Minibinder edits against ribosomal RNA small subunit methyltransferase D

The target is ribosomal RNA small subunit methyltransferase D from Gammaproteobacteria.

Target sequence: MLKNQVRLIGGKWRGRKLPFLDVPHLRPTSDRIRETLFNWLTPIVSQITCLDLFAGSGALGFEALSRGAKSVDFVDLSQAAIDQLRKNGERLQAESAQFFCEAALNFLQKATITFDIIFLDPPFQENLINDCLRLIFTRQLLNPQGLIYIEEPHSRTLSLPYAGWVIKKAKQAGNVKYYLIENRGTNA

Starting binder sequence: MKLSDKQKDDLKVALVNVLSKIKNKIVKKLEKKLGGDEEAKKEVREIGWKALREAPKFIDELLA

This is the structural model for those sequences.
């Protein structure tokens, strides 16, 4: 059976290939976008706590761990995706990965820790990004100077009515817009 | 409570926005008074962040 794989680009697992589910709608963030994102993150990715809220293949979360993140929580609604993510974590001996099979909004409502980076790459359902951002803000789940990575269809415009949050980076690659949002706190 | 769930959510966002702006303003004023005492400035920033992080629970109780 053919398996889809995503390649880790940098860090301690550079070049490793991770299988992910062969389903029509599951596509990892492209190598180009991941390379760009993690070039932006290089100054800060070491020793931070990350949340991969729509983990899918785990491309973003595992790349962060490969580059020295302290821990990553992987969240996905699909048990099959989580099972594959656990297998991949075991193959990599990723001791700082934790896996949660639940809806993103339920995870955010229950979270007991805060995060330095949150990866927000939901499927194309329109209200998930806005609902997640609202909970992250109203529950103050993003640490000072923390970042949110957002990936969305190129046809949308991002709006951030949240005090202290600014767009730090924005770029388009093909049909995808992606943003890096910063919680600037007292600097805003 | 007569407010709908949507109205409660909108009010909560507005309140957290206001509290975040007030917290930032107070922390900046206190930091200026502390001059070069970088350890005290760090403590003031941490207290401000902790206070803001606790506010959502209090707001939830008021809106229940």

Every structure and effect below comes from scoring the interface in a structure prediction model, and no experiment has confirmed any of it.

1. N17S + W49M, made on the starting design, is predicted to be strongly harmful, so the starting design remains the running best. N17, on the binder's helix 1, lies against the target's F137, and its side chain hydrogen-bonds to the backbone of the target's P161 and A163. W49, on helix 2, covers the target's N143 and P144. The model finds no placement for the mutant that it trusts, so its new contacts can't be read. Serine is shorter than asparagine and methionine lacks tryptophan's aromatic ring, so either edit may have cost contact; the pair doesn't show which matters more.

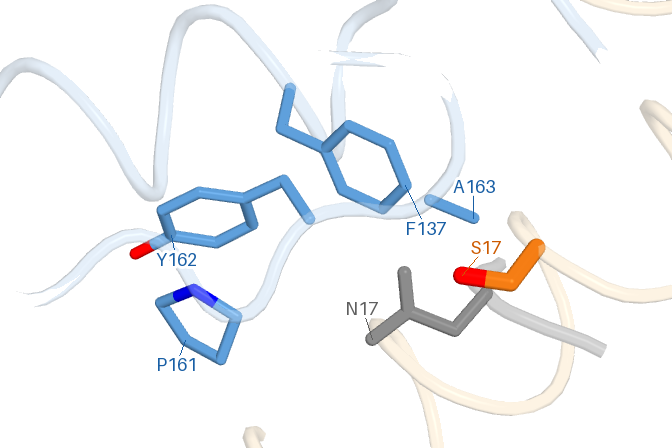
N17S, with the old side chain in gray, the new one in orange and the target's F137, P161, Y162 and A163 in blue. Throughout, dashed lines are the polar contacts of just the one model drawn; a bond that most other predictions lack is treated as absent in the text.

2. N24D is predicted to be harmless, with no real change in either direction, and the running best is kept. N24 sits on the binder's helix 1 and touches the target's T186. In the mutant, D24 rests against the neighboring G185 instead. The two side chains are nearly the same size, which probably explains why one small contact simply replaces another. The added negative charge finds no partner in this model.

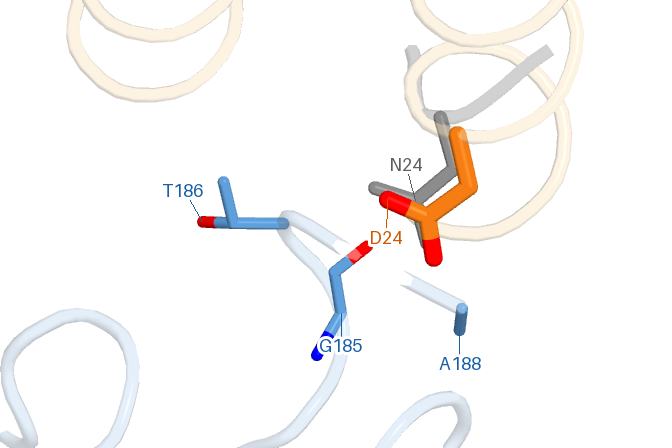
N24D, drawn with the target's G185, T186 and A188.

3. N24H + W49I is predicted to be harmful, and the running best is unchanged. On helix 1, H24 does well by its contacts: its side chain hydrogen-bonds to the backbone of the target's T186 and also touches T186 and N187. On helix 2, I49 keeps the target's P144 but loses N143, although the binder's R53 picks up a hydrogen bond to N143. The smaller, non-aromatic isoleucine may cover this patch less well than tryptophan, but the two edits aren't separated.

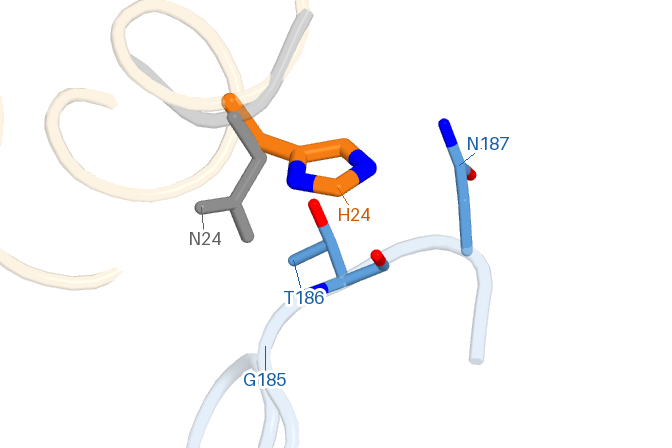
N24H, drawn with the target's G185, T186 and N187.

4. V13R + P56Y is predicted to be strongly harmful, and the mutant is dropped. V13, on helix 1, nestles among the target's R134, T138 and Y162, while P56, on helix 2, touches T138, R139 and Q140. The model gives no trustworthy placement for the mutant, so the fate of these contacts is unknown. One likely problem is charge: R13 would bring a second positive group up to the target's R134. What P56Y contributes can't be told apart.

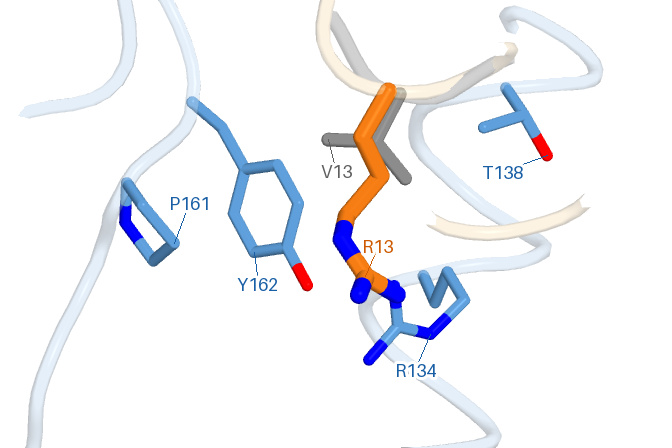
V13R, laid onto the earlier design's pose, with the target's R134, T138, P161 and Y162.

5. D10R + P56H is predicted to be harmful, so the starting design is still the running best. D10, on helix 1, has no steady contact with the target, and neither does R10. On helix 2, H56 gains side-chain hydrogen bonds to the backbone of the target's T138 and R139 and still touches R139 and Q140. By contacts alone the mutant looks no poorer, so they don't explain the result, and the share of each edit is open.

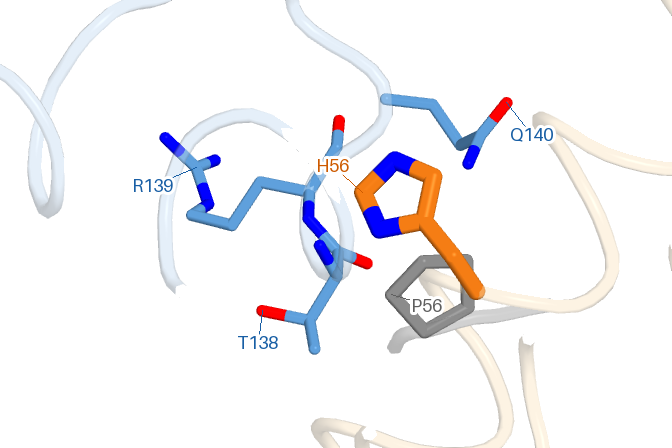
P56H, drawn with the target's T138, R139 and Q140.

6. L52K, a single edit, is predicted to be strongly harmful and isn't carried forward. L52 lies on the binder's helix 2, where its greasy side chain rests against the target's Q140. With lysine there, the model no longer offers a placement it trusts. A likely reason is that lysine's charge is costly to bury where leucine sat comfortably. As nothing else changed, the loss belongs to this edit.

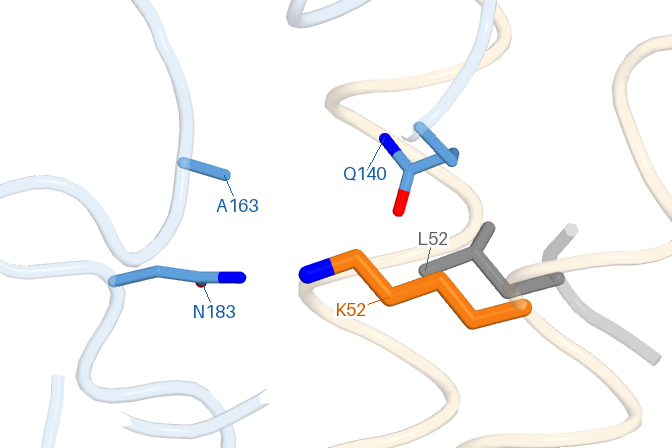
L52K, drawn with the target's Q140, A163 and N183.

7. V27I + L52Y is predicted to be harmful, and the running best stays put. V27, on helix 1, makes no steady contact with the target, whereas L52 on helix 2 touches the target's Q140. The mutant's placement is too uncertain to compare contacts. Tyrosine is larger than leucine and carries a polar hydroxyl, so it may fit poorly in the space leucine fills. V27I is a mild change in size, but its effect isn't isolated here.

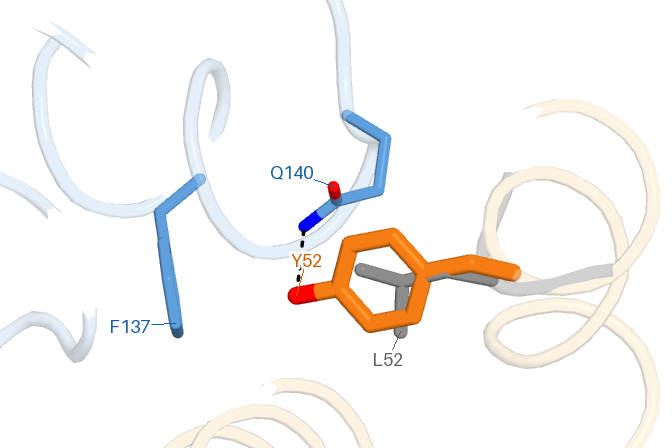
L52Y, drawn with the target's F137 and Q140.

8. K23S + P56E is predicted to be strongly harmful, leaving the running best as it was. K23, on helix 1, has no steady contact with the target; P56, on helix 2, touches the target's T138, R139 and Q140. The mutant has no reliable placement. Charge alone would suggest some attraction between E56 and the target's R139, so simple electrostatics doesn't account for the loss, and the contacts give no other clue. The two edits remain entangled.

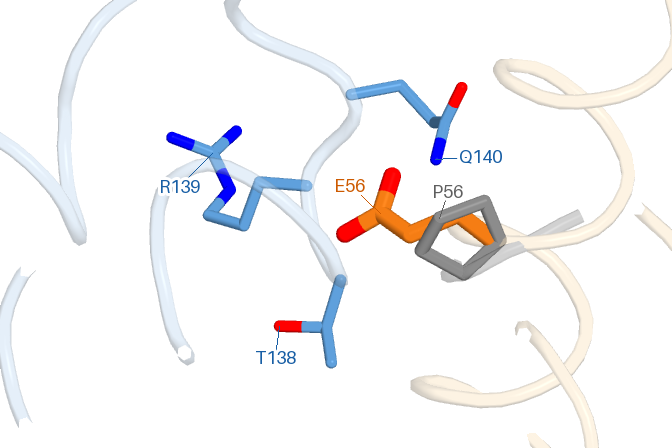
P56E, drawn with the target's T138, R139 and Q140.

9. L52Y + P56Q, both on helix 2, is predicted to be strongly harmful, and the running best doesn't change. Leucine gives up its place against the target's Q140, and proline its place against T138, R139 and Q140. Again the model commits to no clear placement. Both replacements are bulkier and more polar than leucine and proline, which may crowd this face of the helix, though the pair can't say which edit does more damage.

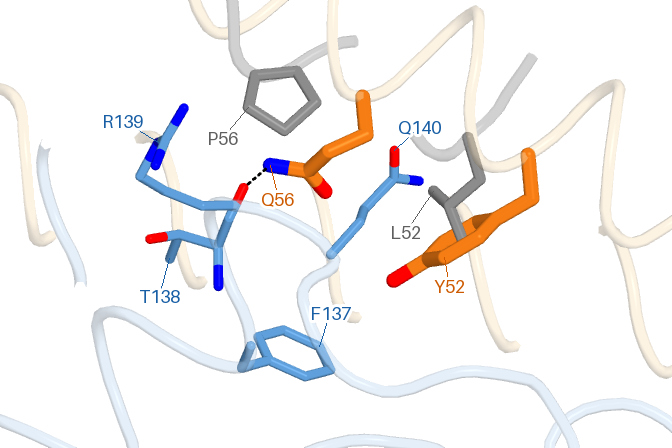
L52Y and P56Q, drawn with the target's F137, T138, R139 and Q140.

10. S20T is predicted to be helpful, and this mutant becomes the running best. S20, on helix 1, only grazes the target's A163; T20 makes a proper contact with it. The edit adds a single methyl group while keeping the hydroxyl, and that little extra greasy surface probably suits the small, nonpolar alanine it meets. With no other edit present, the gain can be credited to S20T.

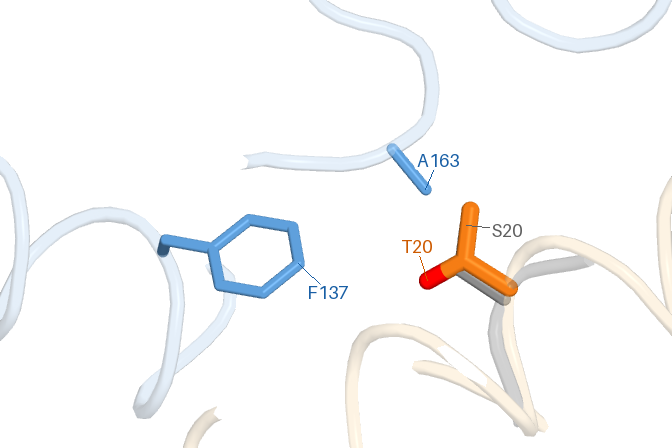
S20T, drawn with the target's F137 and A163.

11. N17Q + R45K, now made on the S20T design, is predicted to be harmful, and the running best holds. On helix 1, Q17 keeps the side-chain hydrogen bonds to the backbone of the target's P161 and A163 and still touches F137, but trades its contact with A163 for one with Y162. On helix 2, K45 has only a faint touch on T186 and N187, where R45 rested against T186. Elsewhere, the binder's D10 gains a salt bridge with the target's R134 and V16 reaches T138, while V13 loses Y162. Glutamine's extra length may disturb a snug fit, but R45K could share the blame.

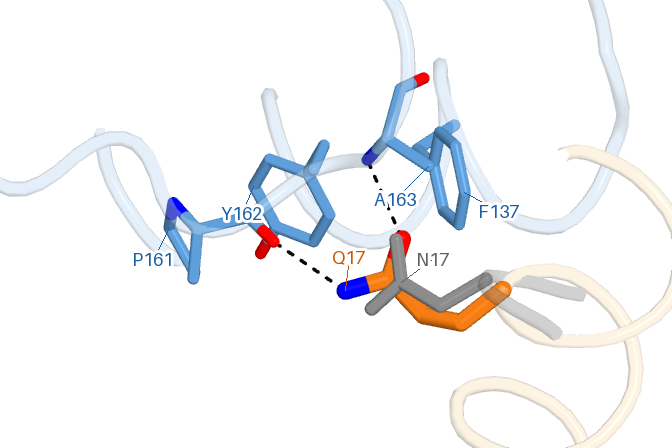
N17Q, drawn with the target's F137, P161, Y162 and A163.

12. N17S alone is predicted to be strongly harmful, so the S20T design remains the running best. S17 keeps its contact with the target's F137 but loses A163 and both side-chain hydrogen bonds to the backbone of P161 and A163. Serine is probably too short to replace what asparagine provides. Away from the edit, the binder's D9 loses its salt bridge with R134 and W49 loses Q140, while N24 gains G185.

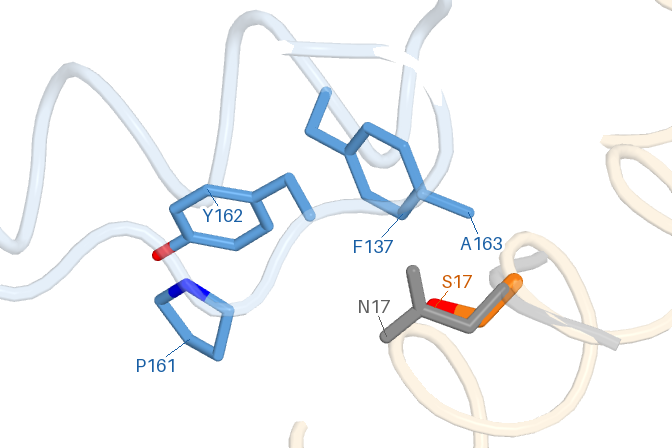
N17S, drawn with the target's F137, P161, Y162 and A163.

13. T20K + R53Q is predicted to be strongly harmful, and the mutant is set aside. On helix 1, K20 still touches the target's A163 and adds side-chain hydrogen bonds to that residue's backbone and to N183. On helix 2, Q53 keeps only a trace of R53's contact with T114. The binder's V16 also gains Q140. The new hydrogen bonds evidently don't rescue the mutant; placing a charged lysine by a nonpolar alanine may be costly, but R53Q could also be responsible.

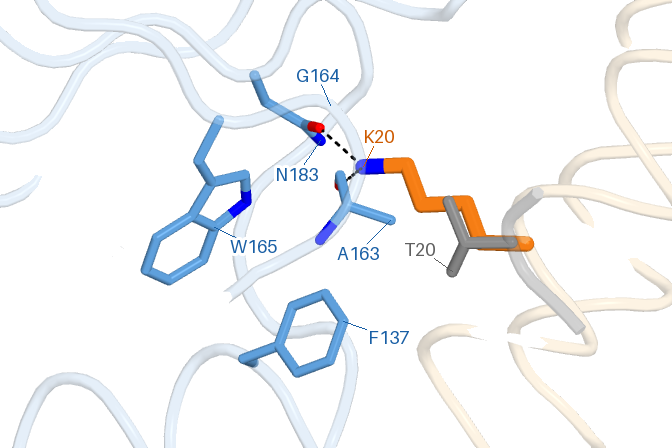
T20K, drawn with the target's F137, A163, G164, W165 and N183.

14. D5K is predicted to be harmless, and the running best is kept. Residue 5 lies near the start of the binder's helix 1 and has no steady contact with the target, either as aspartate or as lysine. Reversing a charge is a drastic edit on paper, but here it probably sits too far from the target to matter.

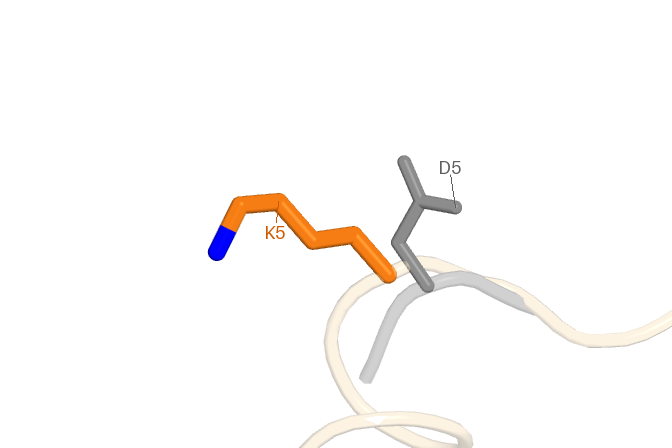
D5K, with no target residue close enough to be drawn.

15. L52E is predicted to be strongly harmful, and the running best is unchanged. E52 still lies against the target's Q140, so the contact survives while the chemistry changes: a negative charge replaces a greasy side chain, which is the likely cost. Nearby, the binder's W49 loses Q140 and N143, and V13 loses Y162. D10 gains a salt bridge with R134 and N24 gains G185, without making up the difference.

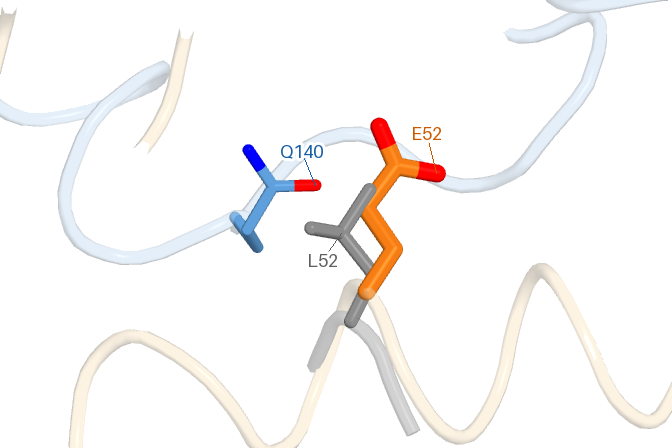
L52E, drawn with the target's Q140.

16. A14E is predicted to be harmless, with the running best kept as it is. Residue 14, on helix 1, makes no steady contact with the target before or after the edit, so the added charge probably meets mostly water. The model does drop the binder's D9 salt bridge with the target's R134 and the contact between W49 and Q140. N17S lost the same two, so their absence alone is unlikely to explain how badly that mutant fared.

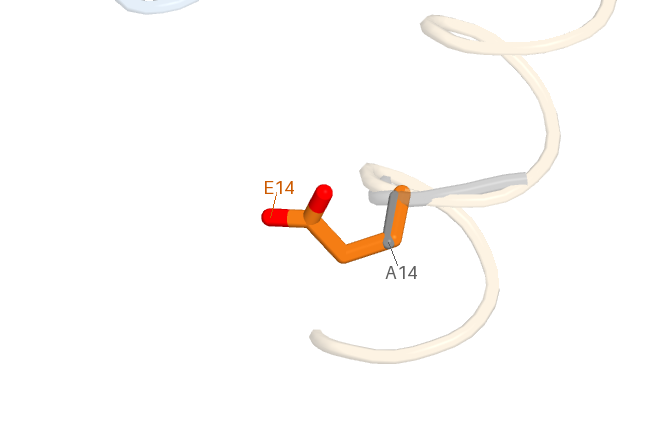
A14E, with no target residue close enough to be drawn.

17. N24D + P56S is predicted to be strongly helpful, and this mutant becomes the running best. On helix 1, D24 contacts the target's T186 and hydrogen-bonds through its side chain to both the backbone and the side chain of that residue. On helix 2, S56 only skims T138 and Q140 and no longer touches R139. The binder's V16 gains T138 and Q140, K25 gains A188, and V27 loses T186. A small residue at 56 may let the helices settle closer, but the credit can't be divided: N24D was harmless alone on the starting design, and P56S was never tried alone.

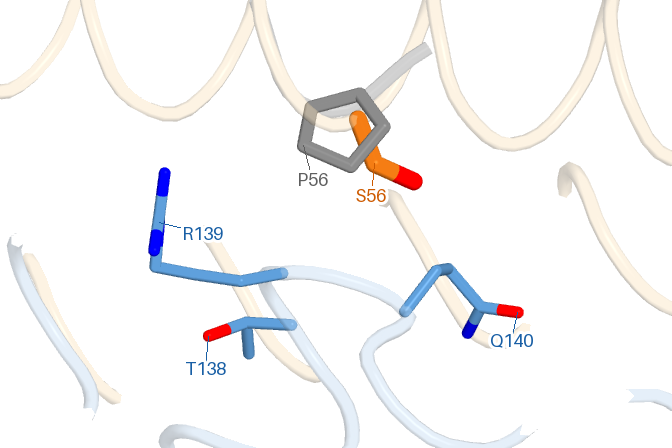
P56S, drawn with the target's T138, R139 and Q140.

The overall best is this last mutant, which carries S20T, N24D and P56S and is predicted to be far better than the starting design.

Final binder sequence: MKLSDKQKDDLKVALVNVLTKIKDKIVKKLEKKLGGDEEAKKEVREIGWKALREASKFIDELLA

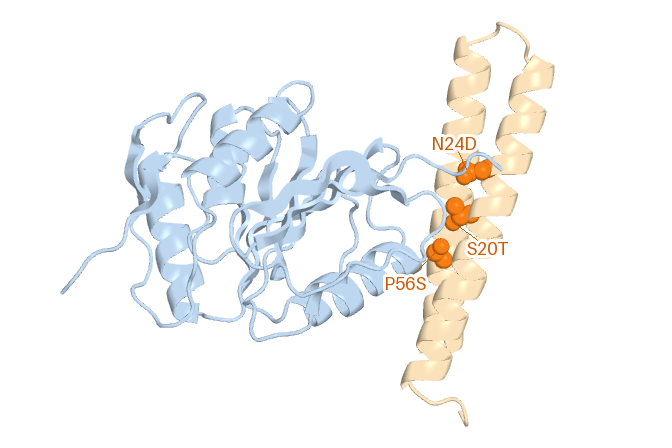
The whole final complex, with the target in pale blue, the binder in pale orange and the side chains that differ from the start as orange spheres.

What this target wants from a binder, as far as the predictions go, is a closely fitted helix 1 supported by a helix 2 with little excess bulk or misplaced charge.

On helix 1, position 17 favors asparagine, which touches the target's F137 and A163 and hydrogen-bonds to the backbone of P161 and A163. Serine fails there even alone; glutamine keeps the hydrogen bonds but was tried only alongside R45K. Position 20 favors threonine, small and partly greasy, against A163; lysine did badly, though only together with R53Q. V13 and V16 supply greasy contacts around R134, F137, T138, Y162 and Q140, and an arginine at 13 is best avoided, with the caution that it was tested only with P56Y. Aspartate at 24 pairs well with T186 in the final design, but its benefit appeared only alongside P56S.

On helix 2, position 52 gives the clearest warning: keep leucine against Q140. Lysine and glutamate each fail alone, and tyrosine fails in both pairs that contain it. Tryptophan at 49 covers Q140, L142, N143 and P144, and its replacements lost out, though always with a second edit. At 56, serine appears in the best design, while tyrosine, histidine, glutamate and glutamine all appear in losing pairs, so small looks safer than large.

Charge is most useful where it meets a partner: D9 forms a salt bridge with R134, and D60 does so with R139. Positions 5 and 14, which don't touch the target, tolerate charge and offer little to gain. Finally, an added hydrogen bond is no guarantee of a better design, since H24, H56 and K20 all gained them in mutants that were predicted to be worse.